A nanobody against a MerR-like DNA binding protein

Our target is a MerR-like DNA binding protein from Actinomycetes, or possibly one domain of it. The site we will look at is mostly helical, with a few loop residues alongside.

The target sequence is MCDRSHMLIGELSRASGVPARLLRYYEEQGLLRPGRDGKGYRTYDPGAVDLVSRIRELLAAGRSTDDIRGLMPCPLDPGRWVSPARRR

The starting nanobody is QVQLVESGGGLVQAGGTLKLSCAASGSISSFDRMAWYRQAPGKQRELVASILDDGSTYYADSVKGRFTISKDNAENTLYLRMNSLKPEDTAVYYCKAVRLVRGGDEDYWGQGTQVTVSS

Here is the predicted structure of the unmutated complex.
Amino acid sequence: MCDRSHMLIGELSRASGVPARLLRYYEEQGLLRPGRDGKGYRTYDPGAVDLVSRIRELLAAGRSTDDIRGLMPCPLDPGRWVSPARRR
Amino acid sequence: QVQLVESGGGLVQAGGTLKLSCAASGSISSFDRMAWYRQAPGKQRELVASILDDGSTYYADSVKGRFTISKDNAENTLYLRMNSLKPEDTAVYYCKAVRLVRGGDEDYWGQGTQVTVSS
Repeated sequence: MCDRSHMLIGELSRASGVPARLLRYYEEQGLLRPGRDGKGYRTYDPGAVDLVSRIRELLAAGRSTDDIRGLMPCPLDPGRWVSPARRR
Repeated sequence: QVQLVESGGGLVQAGGTLKLSCAASGSISSFDRMAWYRQAPGKQRELVASILDDGSTYYADSVKGRFTISKDNAENTLYLRMNSLKPEDTAVYYCKAVRLVRGGDEDYWGQGTQVTVSS
């Protein structure tokens, strides 16, 4: 049984076309939440490529990172977009 | 401080072509997004096209297929090539540059260049 693949930041950068600097910036801004492997490196689910693509589309369309964070009902897991946990 | 200066506007007949330039006083490779906006008299400023640091682009539906945004990092210049111009494209066109920083975006705007399309 193959384990589900997790990507390191370099692999996500290549798959998404986004420099690792910006991926770390998106994490800092609360738009991405990587896991960590046994050596402390950032790890990402395969779904992170789609999340990064969505962030890039919104940025290109003129939304700020604050706007994008407010549109995300849960922190940074593509399977959790439907929760409005940030309403207060 | 970065200054942005637009040029290339003018009067053109419908169906014509113009190329706008936006010259930056500093390196444009440091911006995460550059864009063209336009504002017609009595209307709100609207996004026309944008380009991200990786070259990916966005176009408003009203200009898709007719306008092309591009940039030249070596010349520190953003471009907008406008083909098949229509009278409704008449507006002041503004260059915008954005740097993504903690605590919010840093926005820089040009002074605008007039584009007038006669019927």

We number each chain sequentially, without an antibody numbering scheme. On the target, the helices contribute Leu22, Tyr25, Glu28, Gln29, Arg56, Leu59, Ala60, Ala61 and Thr65, and the loops add Pro19, Gly62, Arg63 and Ser64. Every structure and every verdict on binding here comes from computation rather than experiment.

The starting design, for now the best design so far, has no reliably predicted position on the target. Mutated residues always belong to the nanobody.

We begin in CDR3, and here D105Y lowers predicted binding. A small, negatively charged side chain gives way to a large aromatic one. Neither version docks convincingly, so we cannot trace the loss to a contact.

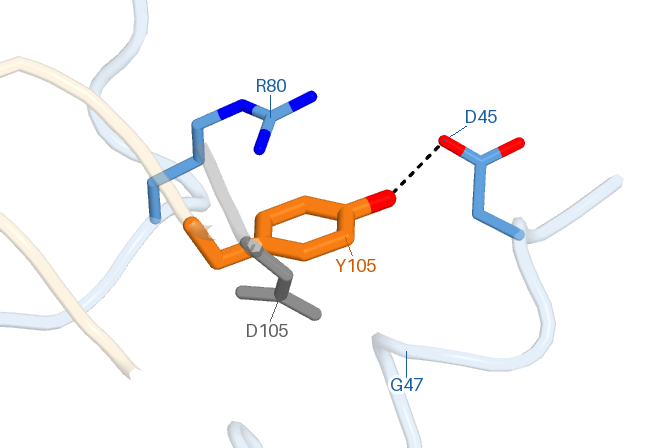
D105Y near target Asp45, Gly47 and Arg80, with the old binder laid onto the new pose; in close-ups the old side chain is gray, the new one orange and the target's residues blue. In every panel, a dashed line is a polar contact in that particular model; the text counts only contacts that most of the models share.

The mutation L52Y, in CDR2, gets a prediction of weaker binding than the best design so far. Tyrosine brings a rigid ring and a hydroxyl where leucine was purely aliphatic, and the placement remains uncertain.

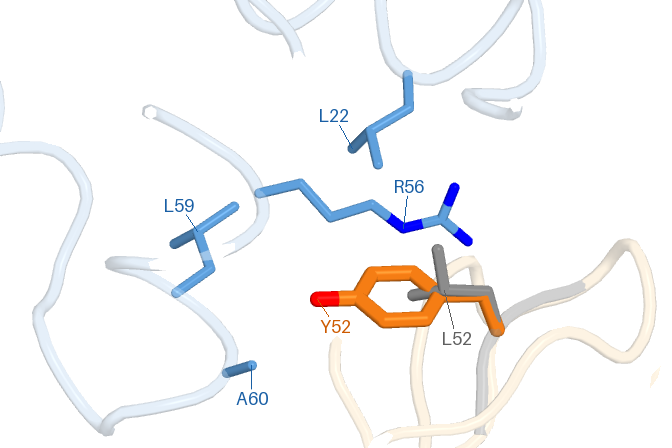
L52Y near target Leu22, Arg56, Leu59 and Ala60, with the old binder laid onto the new pose.

When we evaluate L52V, the computed call is unfavorable. Valine is hydrophobic too, but shorter, and it branches closer to the backbone. With no trustworthy pose, we can only suspect that greasiness alone is not enough here.

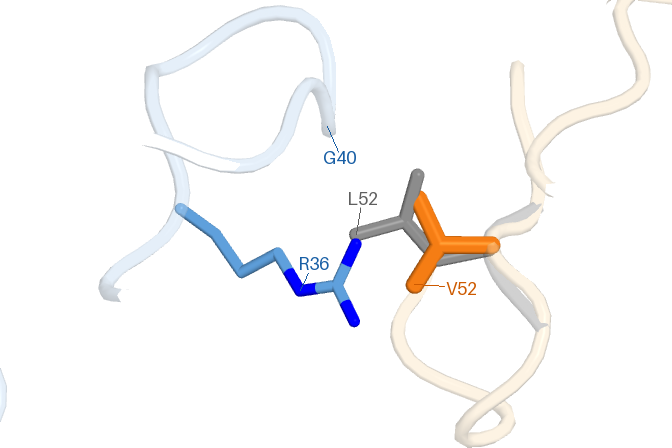
L52V near target Arg36 and Gly40, with the old binder laid onto the new pose.

By the model's reckoning, the D53W variant binds about as well as the best design so far. Swapping this CDR2 carboxylate for the largest aromatic side chain still leaves the nanobody without a settled position, and we keep aspartate.

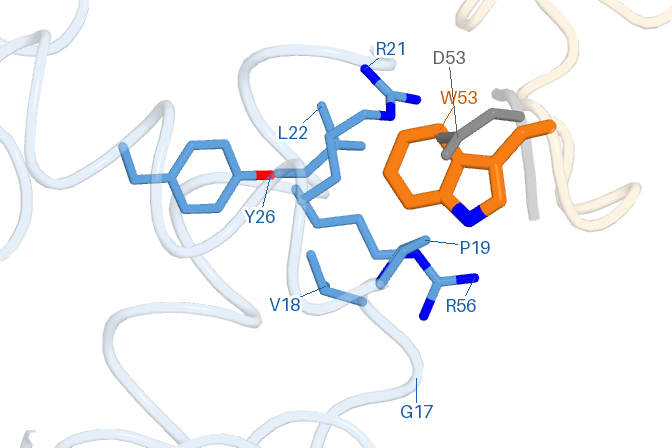
D53W with target residues including Pro19, Arg21, Leu22, Tyr26 and Arg56.

From what the model says, D53M likely diminishes binding. Methionine removes the charge, just as tryptophan did, so charge alone cannot account for the two results. There are no dependable contacts to tell them apart.

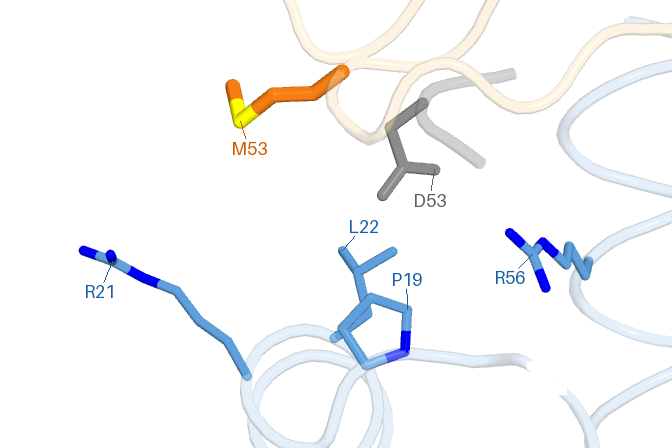
D53M with target Pro19, Arg21, Leu22 and Arg56.

Further along CDR2, Y58N lowers predicted binding. A broad aromatic face becomes a small polar amide, which offers less surface for packing. That may be the cost, although both complexes are too uncertain to show it.

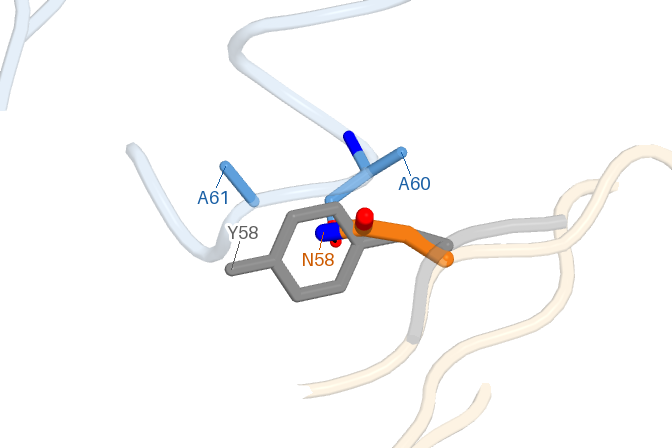
Y58N with target Ala60 and Ala61.

Back in CDR3, the prediction for D105L is weakened binding, again without a credible pose. Both an aromatic and an aliphatic replacement have now fared worse than Asp105, which suggests that the position prefers something small or polar.

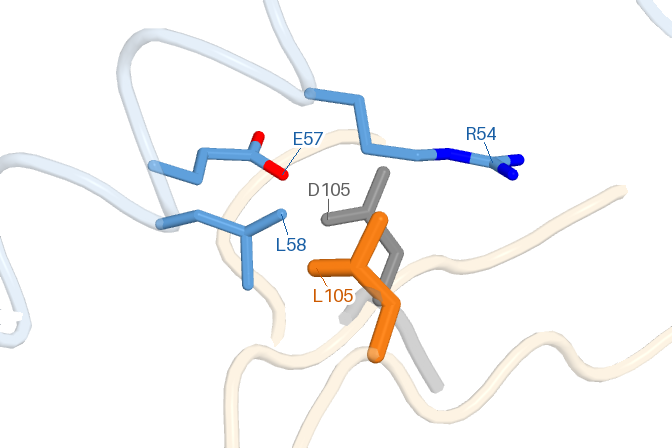
D105L near target Arg54, Glu57 and Leu58, with the old binder laid onto the new pose.

For R102M, also in CDR3, the computed call is neutral. Methionine keeps much of arginine's length and flexibility while dropping its positive charge. The docking is still unresolved, and arginine stays.

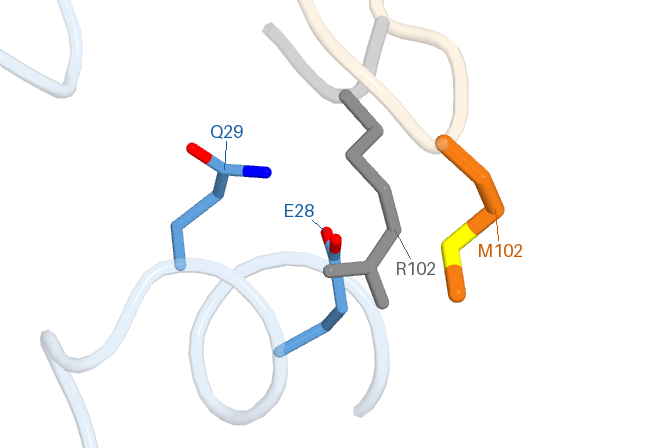
R102M with target Glu28 and Gln29.

The model reckons the Y58F variant about as good a binder as the best design so far. Phenylalanine keeps the ring and loses only the hydroxyl. Set beside asparagine, this suggests that the ring is the useful part, though we have no firm pose to check. We keep tyrosine.

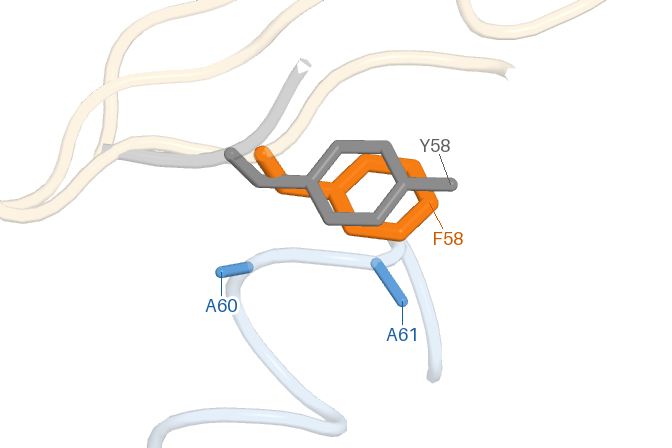
Y58F with target Ala60 and Ala61.

Going by the model, L52I likely reduces binding. Isoleucine has the same atoms as leucine, with the branch moved toward the backbone. The placement is still doubtful, but the comparison points to shape as well as size.

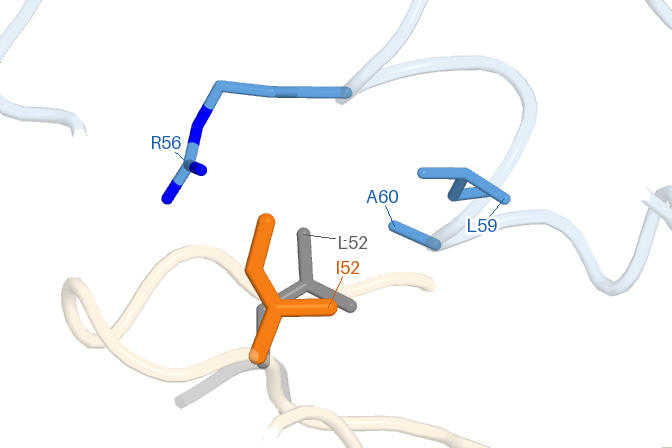
L52I with target Arg56, Leu59 and Ala60.

At the same position, L52D lowers predicted binding. Aspartate roughly shares leucine's branching but is charged, and a carboxylate is costly to bury without a partner. No reliable complex tells us whether that happens here.

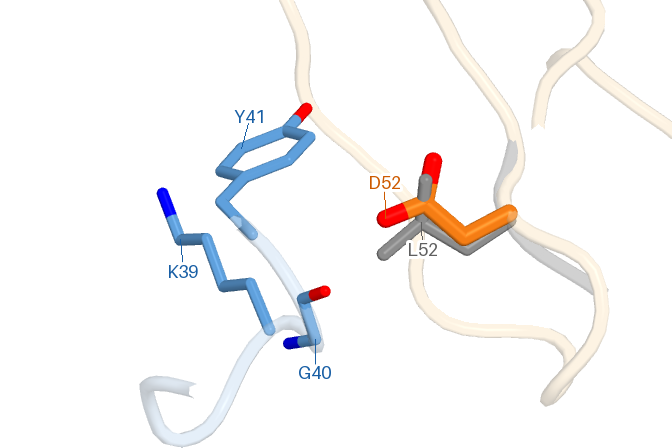
L52D near target Lys39, Gly40 and Tyr41, with the old binder laid onto the new pose.

Moving to CDR1, the mutation D32M leaves the binding prediction essentially unchanged. Replacing a short acid with a flexible hydrophobic chain does not settle the nanobody on the target, so Asp32 remains.

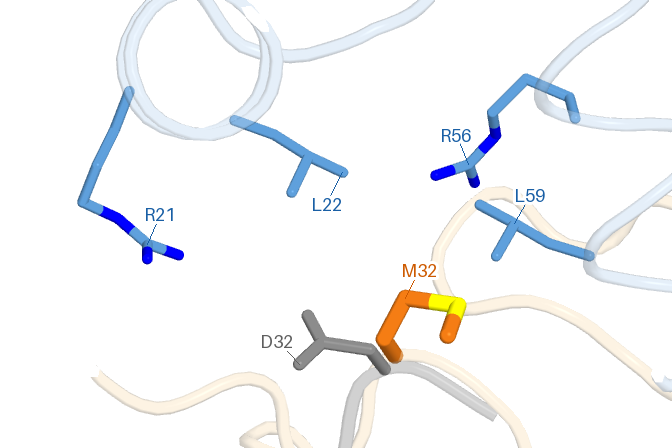
D32M with target Arg21, Leu22, Arg56 and Leu59.

We evaluate L52F, and the computed call is unfavorable, with the pose still undetermined. Phenylalanine lacks tyrosine's hydroxyl and loses ground anyway. Smaller, larger, differently branched and charged side chains have all trailed leucine, so I infer that its particular nonpolar shape suits this position.

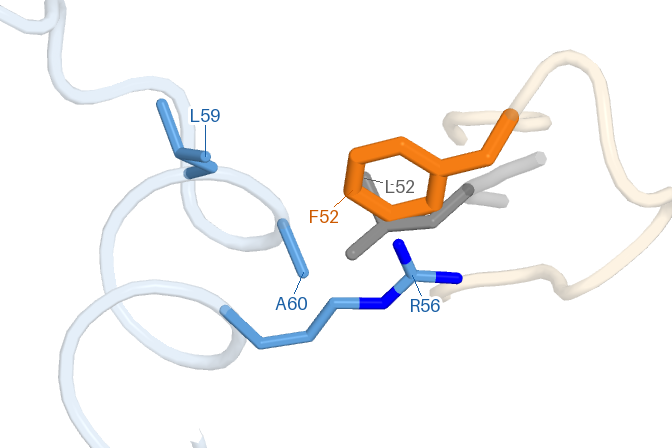
L52F with target Arg56, Leu59 and Ala60.

By the model's reckoning, the V101L variant is a far stronger binder than the best design so far. Where the valine version had no dependable placement, we now have a defined complex. Yet Leu101, in CDR3, only grazes the target's Tyr25, and so light a contact does not explain so large a gain.

The effect may be indirect. Leucine restricts the backbone differently from valine, and it could let the loop present its neighbors better. In this complex the nanobody's Leu100 rests against target Leu22 and Tyr25, its Asp32 forms a salt bridge with target Arg21, and its Arg33 donates a hydrogen bond to the backbone of target Leu59. We carry V101L forward as the best design so far.

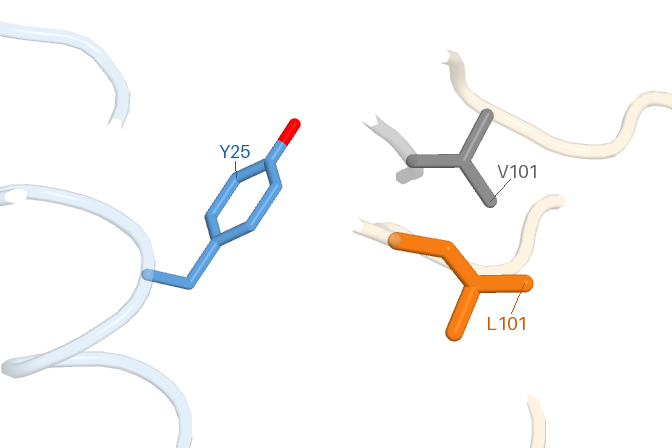
V101L with target Tyr25.

From what the model says, adding L100P likely enhances binding. Proline lies against the same target residues that leucine did, Leu22 and Tyr25, so the contact changes are elsewhere. The nanobody's Asp105 gains a hydrogen bond from its own backbone to target Tyr25, and another to the backbone of target Thr65. Its Arg33 trades the hydrogen bond to target Leu59 for packing against that residue, and its Asp32 loses the salt bridge to Arg21.

Proline's ring limits backbone motion while still offering a nonpolar surface. A plausible reading is that it holds CDR3 in a shape that brings Asp105 to its partners, outweighing the lost interactions. The design with both V101L and L100P becomes the best design so far.

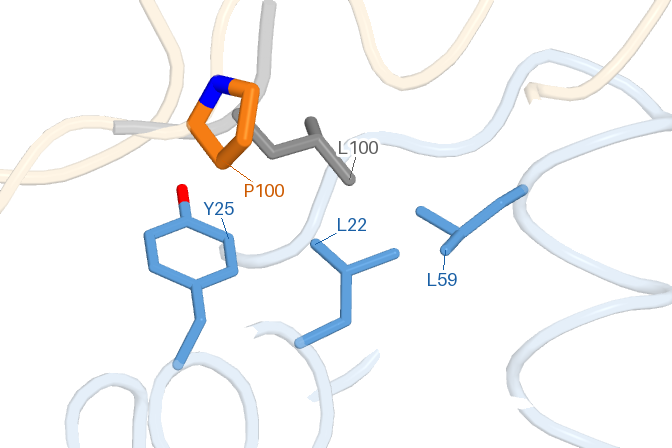
L100P with target Leu22, Tyr25 and Leu59.

On that background, R102S sharply lowers predicted binding. Arg102 lay against the target's Glu28, and with serine the nanobody no longer docks reliably. Serine probably cannot reach that far, and it also gives up a positive charge near an acidic residue, although the modelled contact was packing rather than a salt bridge. Methionine's earlier neutral result would fit a need for length, but it came from a design with no settled pose. We keep arginine.

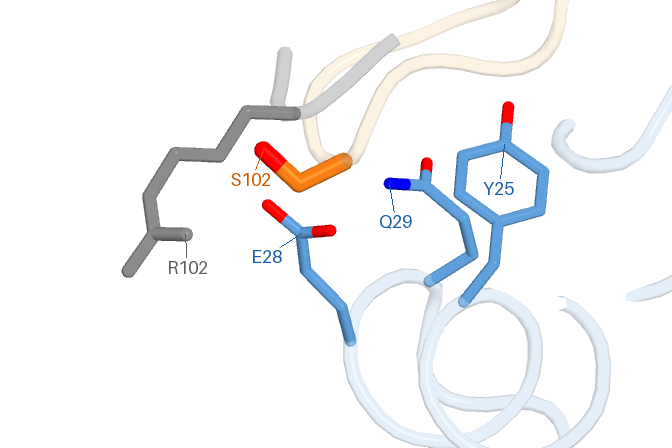
R102S with target Tyr25, Glu28 and Gln29, with the variant laid onto the earlier design's pose.

The mutation R33I, in CDR1, gets a prediction of much weaker binding than the best design so far. Arg33 packed against the target's Leu59, and with isoleucine the defined pose disappears. A hydrophobic residue might seem a natural partner for leucine, but arginine has a long, flexible nonpolar stem of its own. Isoleucine may lack the reach, or the polar tip may matter, and this one variant cannot separate the two. Arg33 stays.

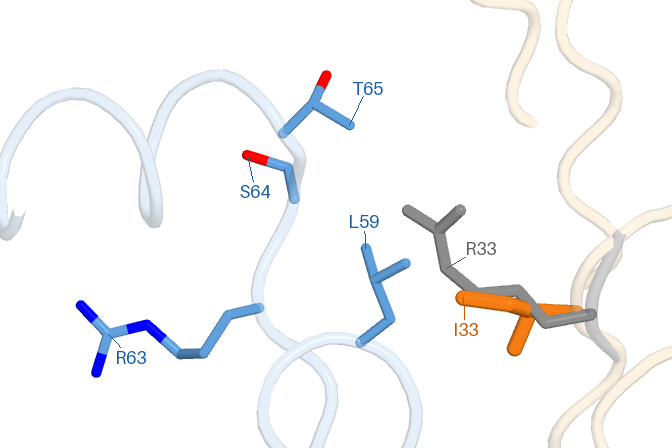
R33I with target Leu59, Arg63, Ser64 and Thr65, with the variant laid onto the earlier design's pose.

The best design overall therefore carries L100P and V101L. It is predicted to bind far better than the start, and its interface is modelled with confidence.

Its sequence is QVQLVESGGGLVQAGGTLKLSCAASGSISSFDRMAWYRQAPGKQRELVASILDDGSTYYADSVKGRFTISKDNAENTLYLRMNSLKPEDTAVYYCKAVRPLRGGDEDYWGQGTQVTVSS

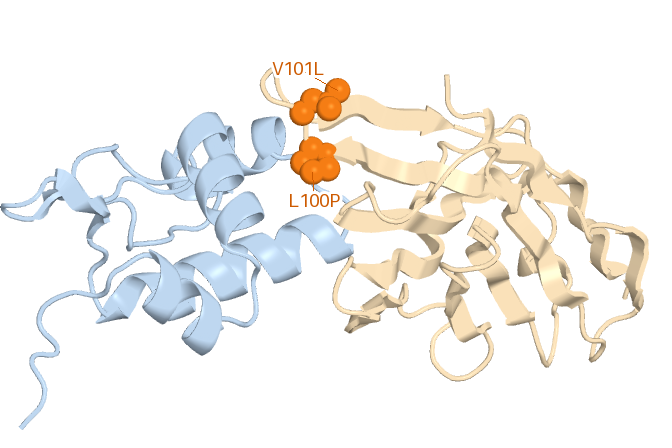
The whole final complex, with the target in pale blue, the binder in pale orange and the side chains that differ from the start as orange spheres.

So what does this target want? In CDR3, the predictions favor proline at position 100 against target Leu22 and Tyr25, followed by leucine at 101, whose role is probably to shape the loop. They favor the long Arg102 beside target Glu28, and the small, polar Asp105, which hydrogen bonds to target Tyr25 and Thr65. In CDR1, they favor Arg33 against target Leu59, while Asp32 rests on target Leu22.

In CDR2, they favor leucine at 52, against target Arg56 and Ala60, and an aromatic ring at 58, over target Ala60 and Ala61. The nanobody's Asp53 and Asp54 both form salt bridges with target Arg56, its Ser50 hydrogen bonds to the backbone of target Ala60, and its framework Leu47 sits against target Ala61. Those last three nanobody positions were never varied, so their contacts are our only guide.

The predictions argue most strongly against serine at 102 and isoleucine at 33. More tentatively, since those comparisons lacked a settled pose, they discourage replacing Leu52, putting methionine at 53, losing the ring at 58, or placing a bulky hydrophobic residue at 105. What they favor overall is close-fitting packing on the target's helices, supported by acidic side chains that have polar partners.